The target is an acyl carrier protein from Actinomycetes, or possibly one domain of it.

Target sequence: MSTIRELQEHITETYLPDVDPSELDRELDLLDSGVVDSLGVLRLIAWIDKRYGLALGNADVTLDDFRTISAISDLIDRERRPVARPM

Starting nanobody, numbered sequentially along the chain rather than by an antibody scheme: QVQLVESGGGSVQAGGSLRLSCAASGNGIRVILAGWFRQAPGKEREGVAALNADKGSTYYADSVKGRFTVSLDNAKNTVYLQMNSLKPEDTALYYCAAILLIRDIDTGSPYTRVYWGQGTQVTVSA

Backbone model:
Amino acid sequence: MSTIRELQEHITETYLPDVDPSELDRELDLLDSGVVDSLGVLRLIAWIDKRYGLALGNADVTLDDFRTISAISDLIDRERRPVARPM
Amino acid sequence: QVQLVESGGGSVQAGGSLRLSCAASGNGIRVILAGWFRQAPGKEREGVAALNADKGSTYYADSVKGRFTVSLDNAKNTVYLQMNSLKPEDTALYYCAAILLIRDIDTGSPYTRVYWGQGTQVTVSA
């Protein structure tokens, strides 16, 4: 299952139970729409750390990293697979 | 160096109170979001309370509503969790977490970063 799909399922299960996960727009602004509130952001961080084996507290993470499902997916990909620095 | 320093944990009998503190130290920082999590033995970590400093809104887990209060002292960059009417079920390791706005000293540009505290133990005896 893709990271986007896992995020759609988690977010609908937790915050939008009447929405089909496949219908949740990956570009929806979760913060400004109020779908994900302050506790929700911190709970997402904890869920992501556990689900993907990450330590986001040691990462360079911004509030904008949690604004959309696409942004969260990019954050997970960035932190899950450290890339050798370009020369 | 930016750090979150937790304090205020300890042992208390049921019905008692404790106040946890989480001080964010460092130059050029501001708290954007802050919250408290807890993990009891054999259970998953759960969110307890959070505060959005920009909107001034607070959020609580159902299990603590009416008993716990999260607050922020902006002048001290310190987040508090006032815990009243404590129950044995509240026994856990409590962590603070915060998203801090930090001014880059070299560029002057603001950026945000997530920090976690080391955790402070709260034990509530029957």

Every structure and binding outcome described here is a computational prediction, not a measurement.

## Mutant 1: A34K

A34K, in the binder's CDR1, is predicted to diminish binding relative to the starting design, which is the initial reference. Ala34 only grazes the target's Leu42, and with lysine there the model finds no reliable binding arrangement. A long, charged side chain is probably hard to accommodate so near a hydrophobic helix face. The edit is dropped.

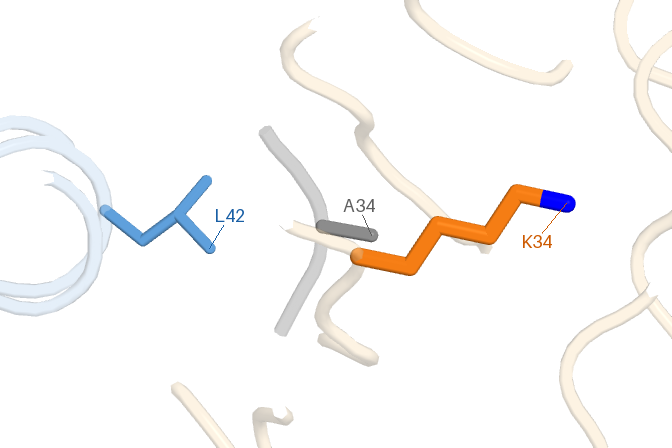
A34K beside the target's Leu42, with the old side chain in gray, the new one in orange and target residues in blue. Here and below, any dashes link polar atoms that lie close in one sampled model; the text counts only contacts that most of the models share.

## Mutant 2: Y59L

The CDR2 edit Y59L is disfavored by the calculation. Tyr59 lies against the target's Asp37, Ser38 and Leu39, where a loop runs into a helix, whereas the leucine mutant has no dependable docked position. This patch is partly polar, and a purely hydrocarbon side chain may suit it poorly. Tyrosine stays.

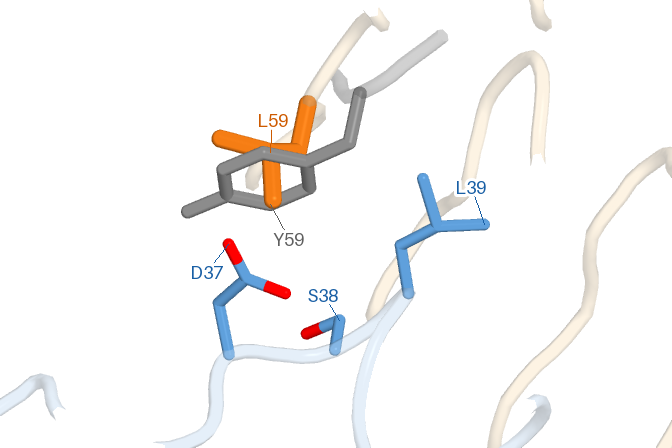
Y59L with the target's Asp37, Ser38 and Leu39.

## Mutant 3: A97S

A97S, at the base of CDR3, leaves predicted binding about unchanged. Alanine and serine both make only glancing contact with the target's Leu42. Elsewhere, the binder's Thr112 gains a backbone-to-backbone hydrogen bond with the target's Val61, to no evident benefit. The edit is not kept.

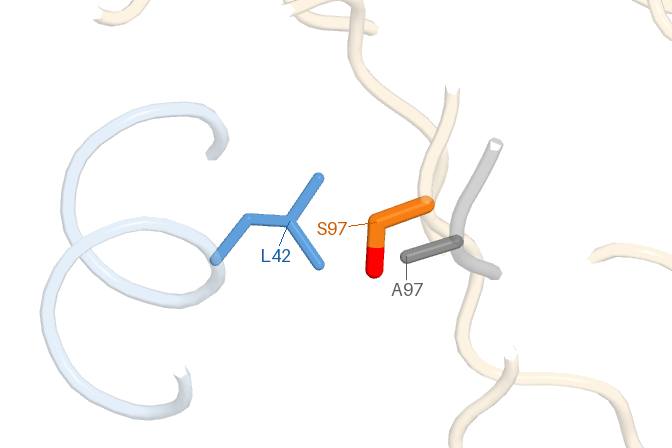
A97S near the target's Leu42.

## Mutant 4: Y59Q

With Y59Q, the design comes out ahead in the prediction. Glutamine keeps tyrosine's packing against the target's Asp37 and Leu39, and replaces the packing on Ser38 with a hydrogen bond to that residue's backbone. Backbone groups at the start of a helix often lack partners, and a flexible amide can supply one, which leucine cannot. That is a plausible source of the gain. This mutant becomes the reference.

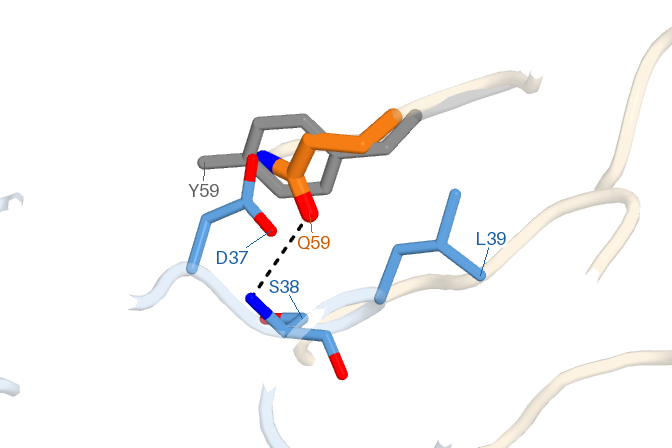
Y59Q with the target's Asp37, Ser38 and Leu39.

## Mutant 5: L33I, K55E, Q59Y and D104N

Together, L33I, K55E, Q59Y and D104N come out level with the reference in the prediction. In CDR1, Ile33 keeps leucine's contacts with the target's Ser38, Val41 and Leu42 and also reaches Leu63. The restored Tyr59 rests on the target's Asp37 and Ser38, without glutamine's hydrogen bond or its Leu39 contact. Binder positions 55 and 104 have no lasting contact before or after.

Undoing Y59Q might be expected to cost something, so the other edits may compensate, but their effects cannot be separated. None is carried forward.

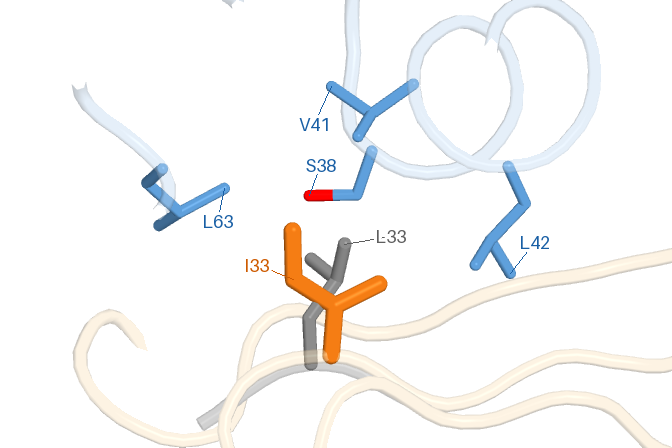
L33I with the target's Ser38, Val41, Leu42 and Leu63.

## Mutant 6: Q59R

The calculation is indifferent to Q59R. Arginine packs against the target's Asp37 and forms a salt bridge with it, while giving up the Ser38 backbone bond and the Leu39 contact. One polar interaction appears to substitute for another, in keeping with a site that suits long, flexible hydrogen-bonding side chains. Gln59 remains.

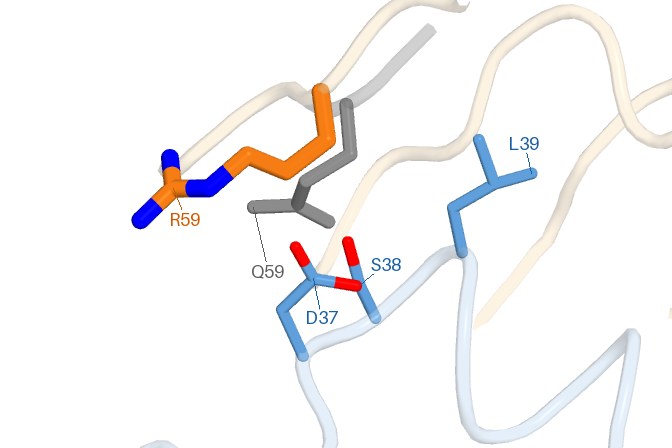
Q59R with the target's Asp37, Ser38 and Leu39.

## Mutant 7: G35V

G35V, in CDR1, is predicted to be harmful. Gly35 just brushes the target's Leu42, and the valine mutant yields no convincing complex. Although valine matches leucine chemically, its branched side chain may fill space that the target helix needs, or disturb the nanobody itself. Glycine is retained.

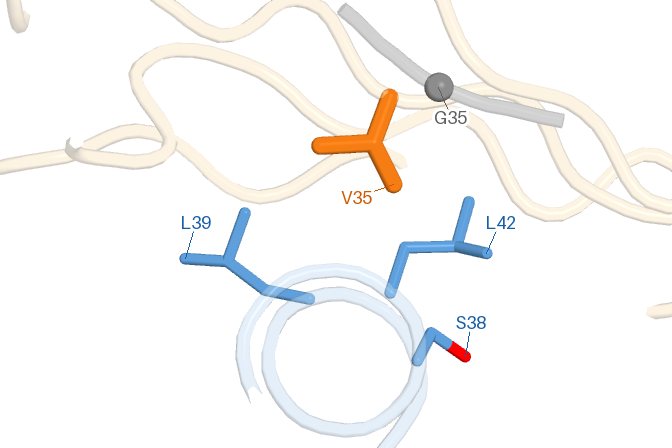
G35V with the target's Ser38, Leu39 and Leu42.

## Mutant 8: T112S

The CDR3 edit T112S is predicted to boost binding greatly. Thr112 uses its side chain to hydrogen bond to the backbone of Val61, in a target loop, while Ser112 bonds to the same residue backbone to backbone. Removing threonine's methyl group may let the two loops settle together more comfortably. The new bond alone does not explain the size of the effect, since it also appears in mutant 3 without benefit. This mutant is the new reference.

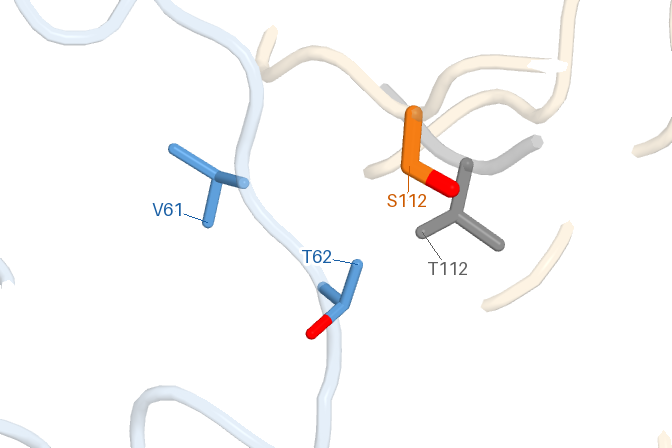
T112S against the target's Val61 and Thr62.

## Mutant 9: L33I

On its own, L33I is predicted to be harmless but no help. Isoleucine again adds the target's Leu63 to leucine's contacts with Ser38, Val41 and Leu42, and the binder's Gln59 gains a hydrogen bond to the backbone of the target's Leu39. The two aliphatic isomers seem to serve this largely hydrophobic patch equally well, despite the added contacts. The reference keeps Leu33.

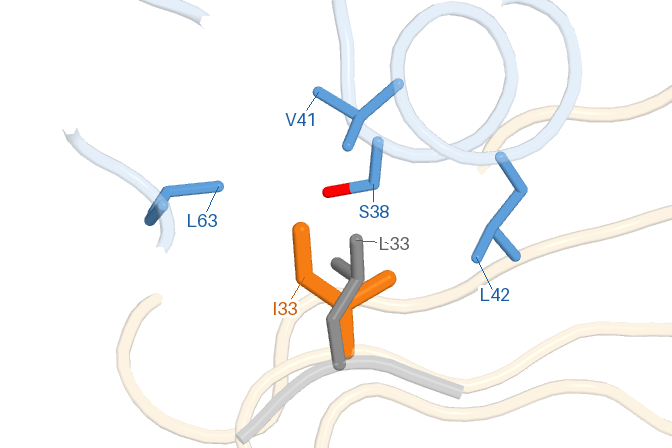
L33I with the target's Ser38, Val41, Leu42 and Leu63.

## Mutant 10: L33I and P110T

Pairing L33I with P110T makes no appreciable difference to predicted binding. The contact changes repeat those of mutant 9, and CDR3 position 110 has no persistent contact with the target as either proline or threonine. The proline therefore seems dispensable here, though replacing it brings nothing. Neither edit is adopted.

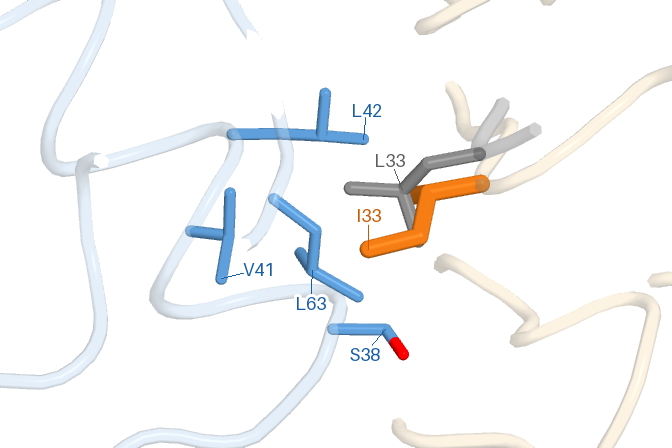
L33I, from the mutant that also carries P110T, with the target's Ser38, Val41, Leu42 and Leu63.

## Mutant 11: L33F

L33F comes out far behind in the prediction. Phenylalanine touches the same target residues as leucine, Ser38, Val41 and Leu42, but its surroundings shift. The binder's Gln59 loses its hydrogen bond to the Ser38 backbone and merely packs there. The binder's Ser57 gains a hydrogen bond to Ser38, and its Ile99 meets the target's Leu63.

These exchanges do not obviously account for so large a loss. The rigid ring may be too bulky for a space that fits leucine or isoleucine. The edit is discarded.

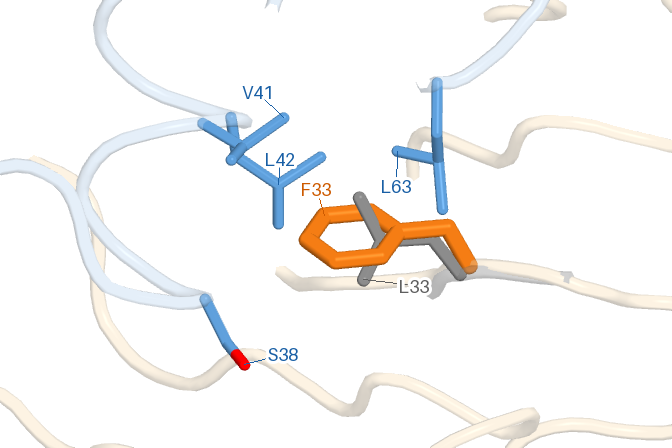
L33F with the target's Ser38, Val41, Leu42 and Leu63.

## Mutant 12: D104V

Predicted binding is essentially the same with D104V. Neither aspartate nor valine at this CDR3 position holds a contact with the target, which probably explains why exchanging a charge for a hydrophobic group matters so little. Asp104 stays.

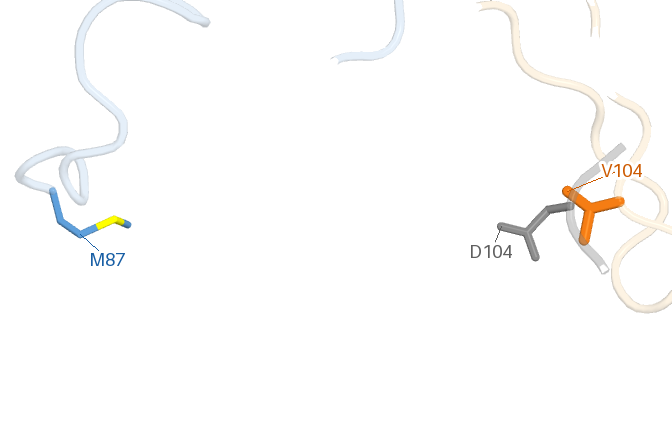
D104V, shown with the target's Met87.

## Mutant 13: A53G, K55E, I99L and Y111R

The combination of A53G, K55E, I99L and Y111R is favored by the calculation. In CDR3, Ile99 packs against the target's Ile45, whereas Leu99 meets Leu63 instead. The binder's Leu33 also shifts toward Leu63 and leaves Leu42. Tyr111 only skims the target's Asp60, but Arg111 forms a salt bridge with it. In CDR2, position 53 has no stable contact either way, and Glu55 loses lysine's faint contact with the target's Asp32.

Charge pairing with Asp60 and closer packing around Leu63 are both plausible contributors, but no edit is tested alone. All four pass into the new reference.

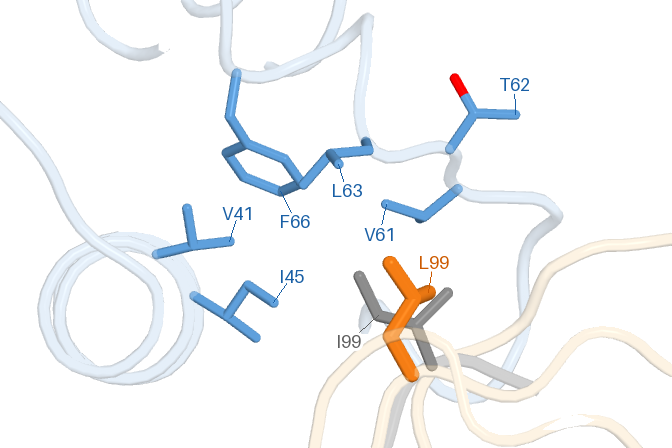
I99L with the target's Val41, Ile45, Val61, Thr62, Leu63 and Phe66.

## Mutant 14: S112H

The calculation disfavors S112H. Histidine preserves serine's backbone pairing with the target's Val61 and its packing on Thr62, and even adds a hydrogen bond from its own backbone to Asp60. The losses lie in the binder's framework, where Phe37 leaves the target's Ala46 and the Gly47 backbone no longer bonds to the target's Arg43.

A larger residue at 112 may tilt the nanobody away from the helix. That fits serine outperforming both threonine and histidine in the predictions. Ser112 is kept.

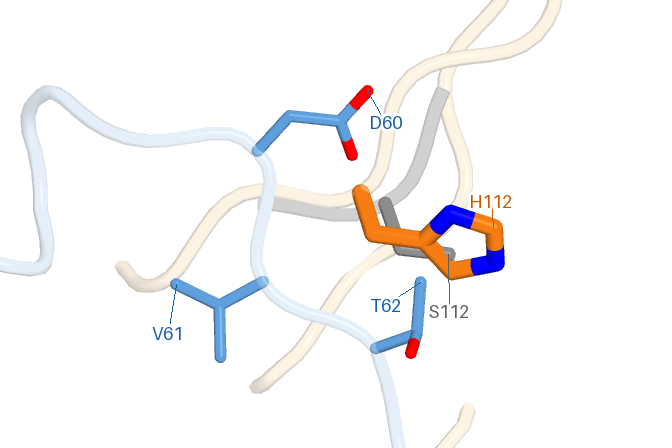
S112H against the target's Asp60, Val61 and Thr62.

## Mutant 15: L33E and L51M

L33E with L51M is predicted to diminish binding sharply. Glu33 touches and hydrogen bonds to the target's Ser38 but abandons leucine's contacts with Val41 and Leu63. CDR2 position 51 only grazes Ser38 as either leucine or methionine. The backbone of the binder's Asn52 gains a bond to Ser38, while the framework loses the same Ala46 and Arg43 contacts as in mutant 14.

A carboxylate in a hydrophobic patch is the likelier cause, although a contribution from L51M cannot be excluded. Both edits are dropped.

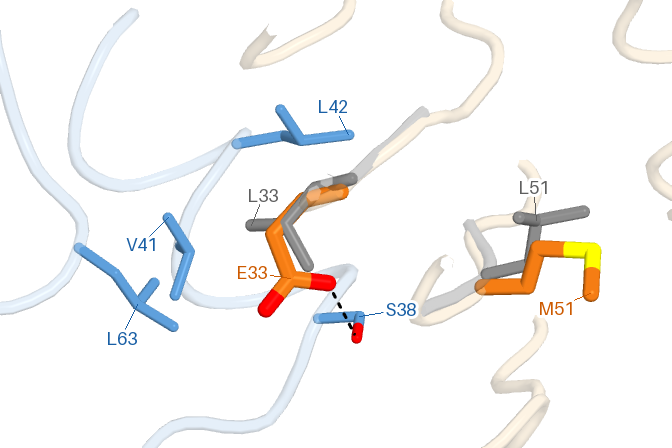
L33E and L51M with the target's Ser38, Val41, Leu42 and Leu63.

## Mutant 16: L33I and R113S

L33I together with R113S is predicted to be helpful. Arg113, in CDR3, lies against the target's Asn58 and Asp60 and bonds to the Asn58 backbone. The shorter Ser113 bonds instead to the backbones of the target's Gly57 and Ala59. Ile33 keeps the target's Ser38 and Val41 and trades Leu63 for Leu42, while the binder's Ile32 takes up Leu63. The Ser112 backbone gains a hydrogen bond to Asp60, and the binder's Arg111 loses its salt bridge to that residue.

Close hydrogen bonding along this target loop may matter more than charge pairing. The earlier neutrality of L33I points toward R113S, but the background has since changed, so the credit is uncertain. The mutant becomes the reference with both edits.

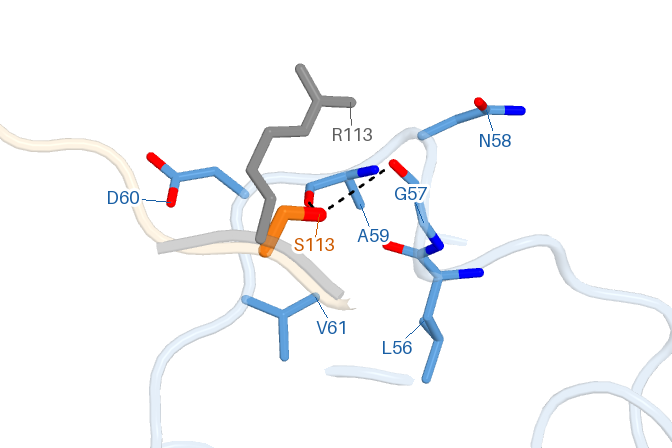
R113S with the target's Leu56, Gly57, Asn58, Ala59, Asp60 and Val61.

## Mutant 17: I32Y

I32Y, in CDR1, comes out behind in the prediction. Ile32 packs against the target's Leu63, whereas tyrosine makes no sustained contact with the target. The binder's Leu99 gains a contact with the target's Val61, apparently too little to compensate. The larger, more polar ring probably cannot sit where isoleucine does, and Ile32 stays.

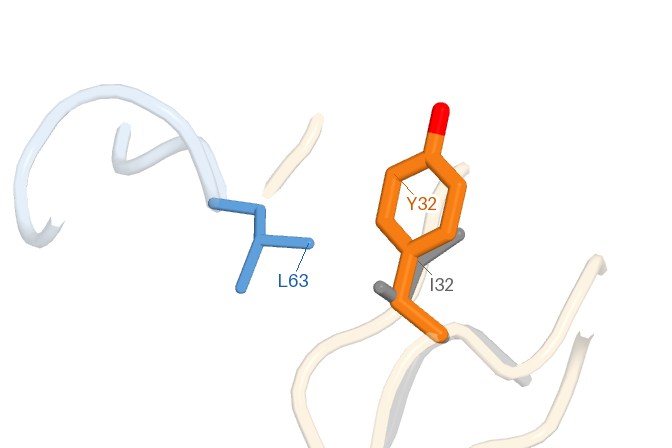
I32Y beside the target's Leu63.

## The resulting design

The best design overall is mutant 16, which carries L33I, A53G, K55E, Y59Q, I99L, Y111R, T112S and R113S. It is predicted to bind far better than the starting nanobody, and its interface is modelled with confidence.

Final sequence: QVQLVESGGGSVQAGGSLRLSCAASGNGIRVIIAGWFRQAPGKEREGVAALNGDEGSTQYADSVKGRFTVSLDNAKNTVYLQMNSLKPEDTALYYCAALLLIRDIDTGSPRSSVYWGQGTQVTVSA

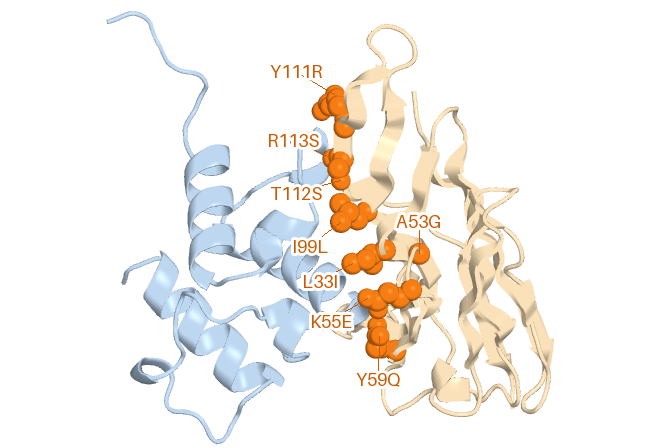
The whole final complex, with the target in pale blue, the binder in pale orange and side chains that differ from the start as orange spheres.

## What this target wants from a binder

The predictions favor medium-sized aliphatic side chains over the target's hydrophobic surface. The binder's Ile33 covers Ser38, Val41 and Leu42, and leucine does equally well when compared directly. The binder's Ile32 and Leu99 meet Leu63, and its Val114 meets Ile45 and Leu56.

Along the target loop from Gly57 to Thr62, the predictions favor small polar residues that allow hydrogen bonding to the backbone. Serine at binder position 112 has the strongest support, while Ser113 is supported only together with L33I. At the target's Asp37 to Leu39, beside the binder's Ala50, position 59 does best with a long polar side chain, either glutamine or arginine.

The framework also takes part, although its contacts are not tested by edits. The binder's Phe37 lies on Leu42, Arg43 and Ala46, its Trp116 on Ala46, its Gly47 backbone bonds to Arg43, and its Glu44 pairs with Lys50.

In the binder, the predictions argue against aromatic rings at 32 and 33, probably a negative charge at 33, leucine at 59, and residues larger than serine at 112. They also favor keeping Ala34 and Gly35 small. Added contacts alone are a poor guide, since several mutants gain them with no predicted benefit.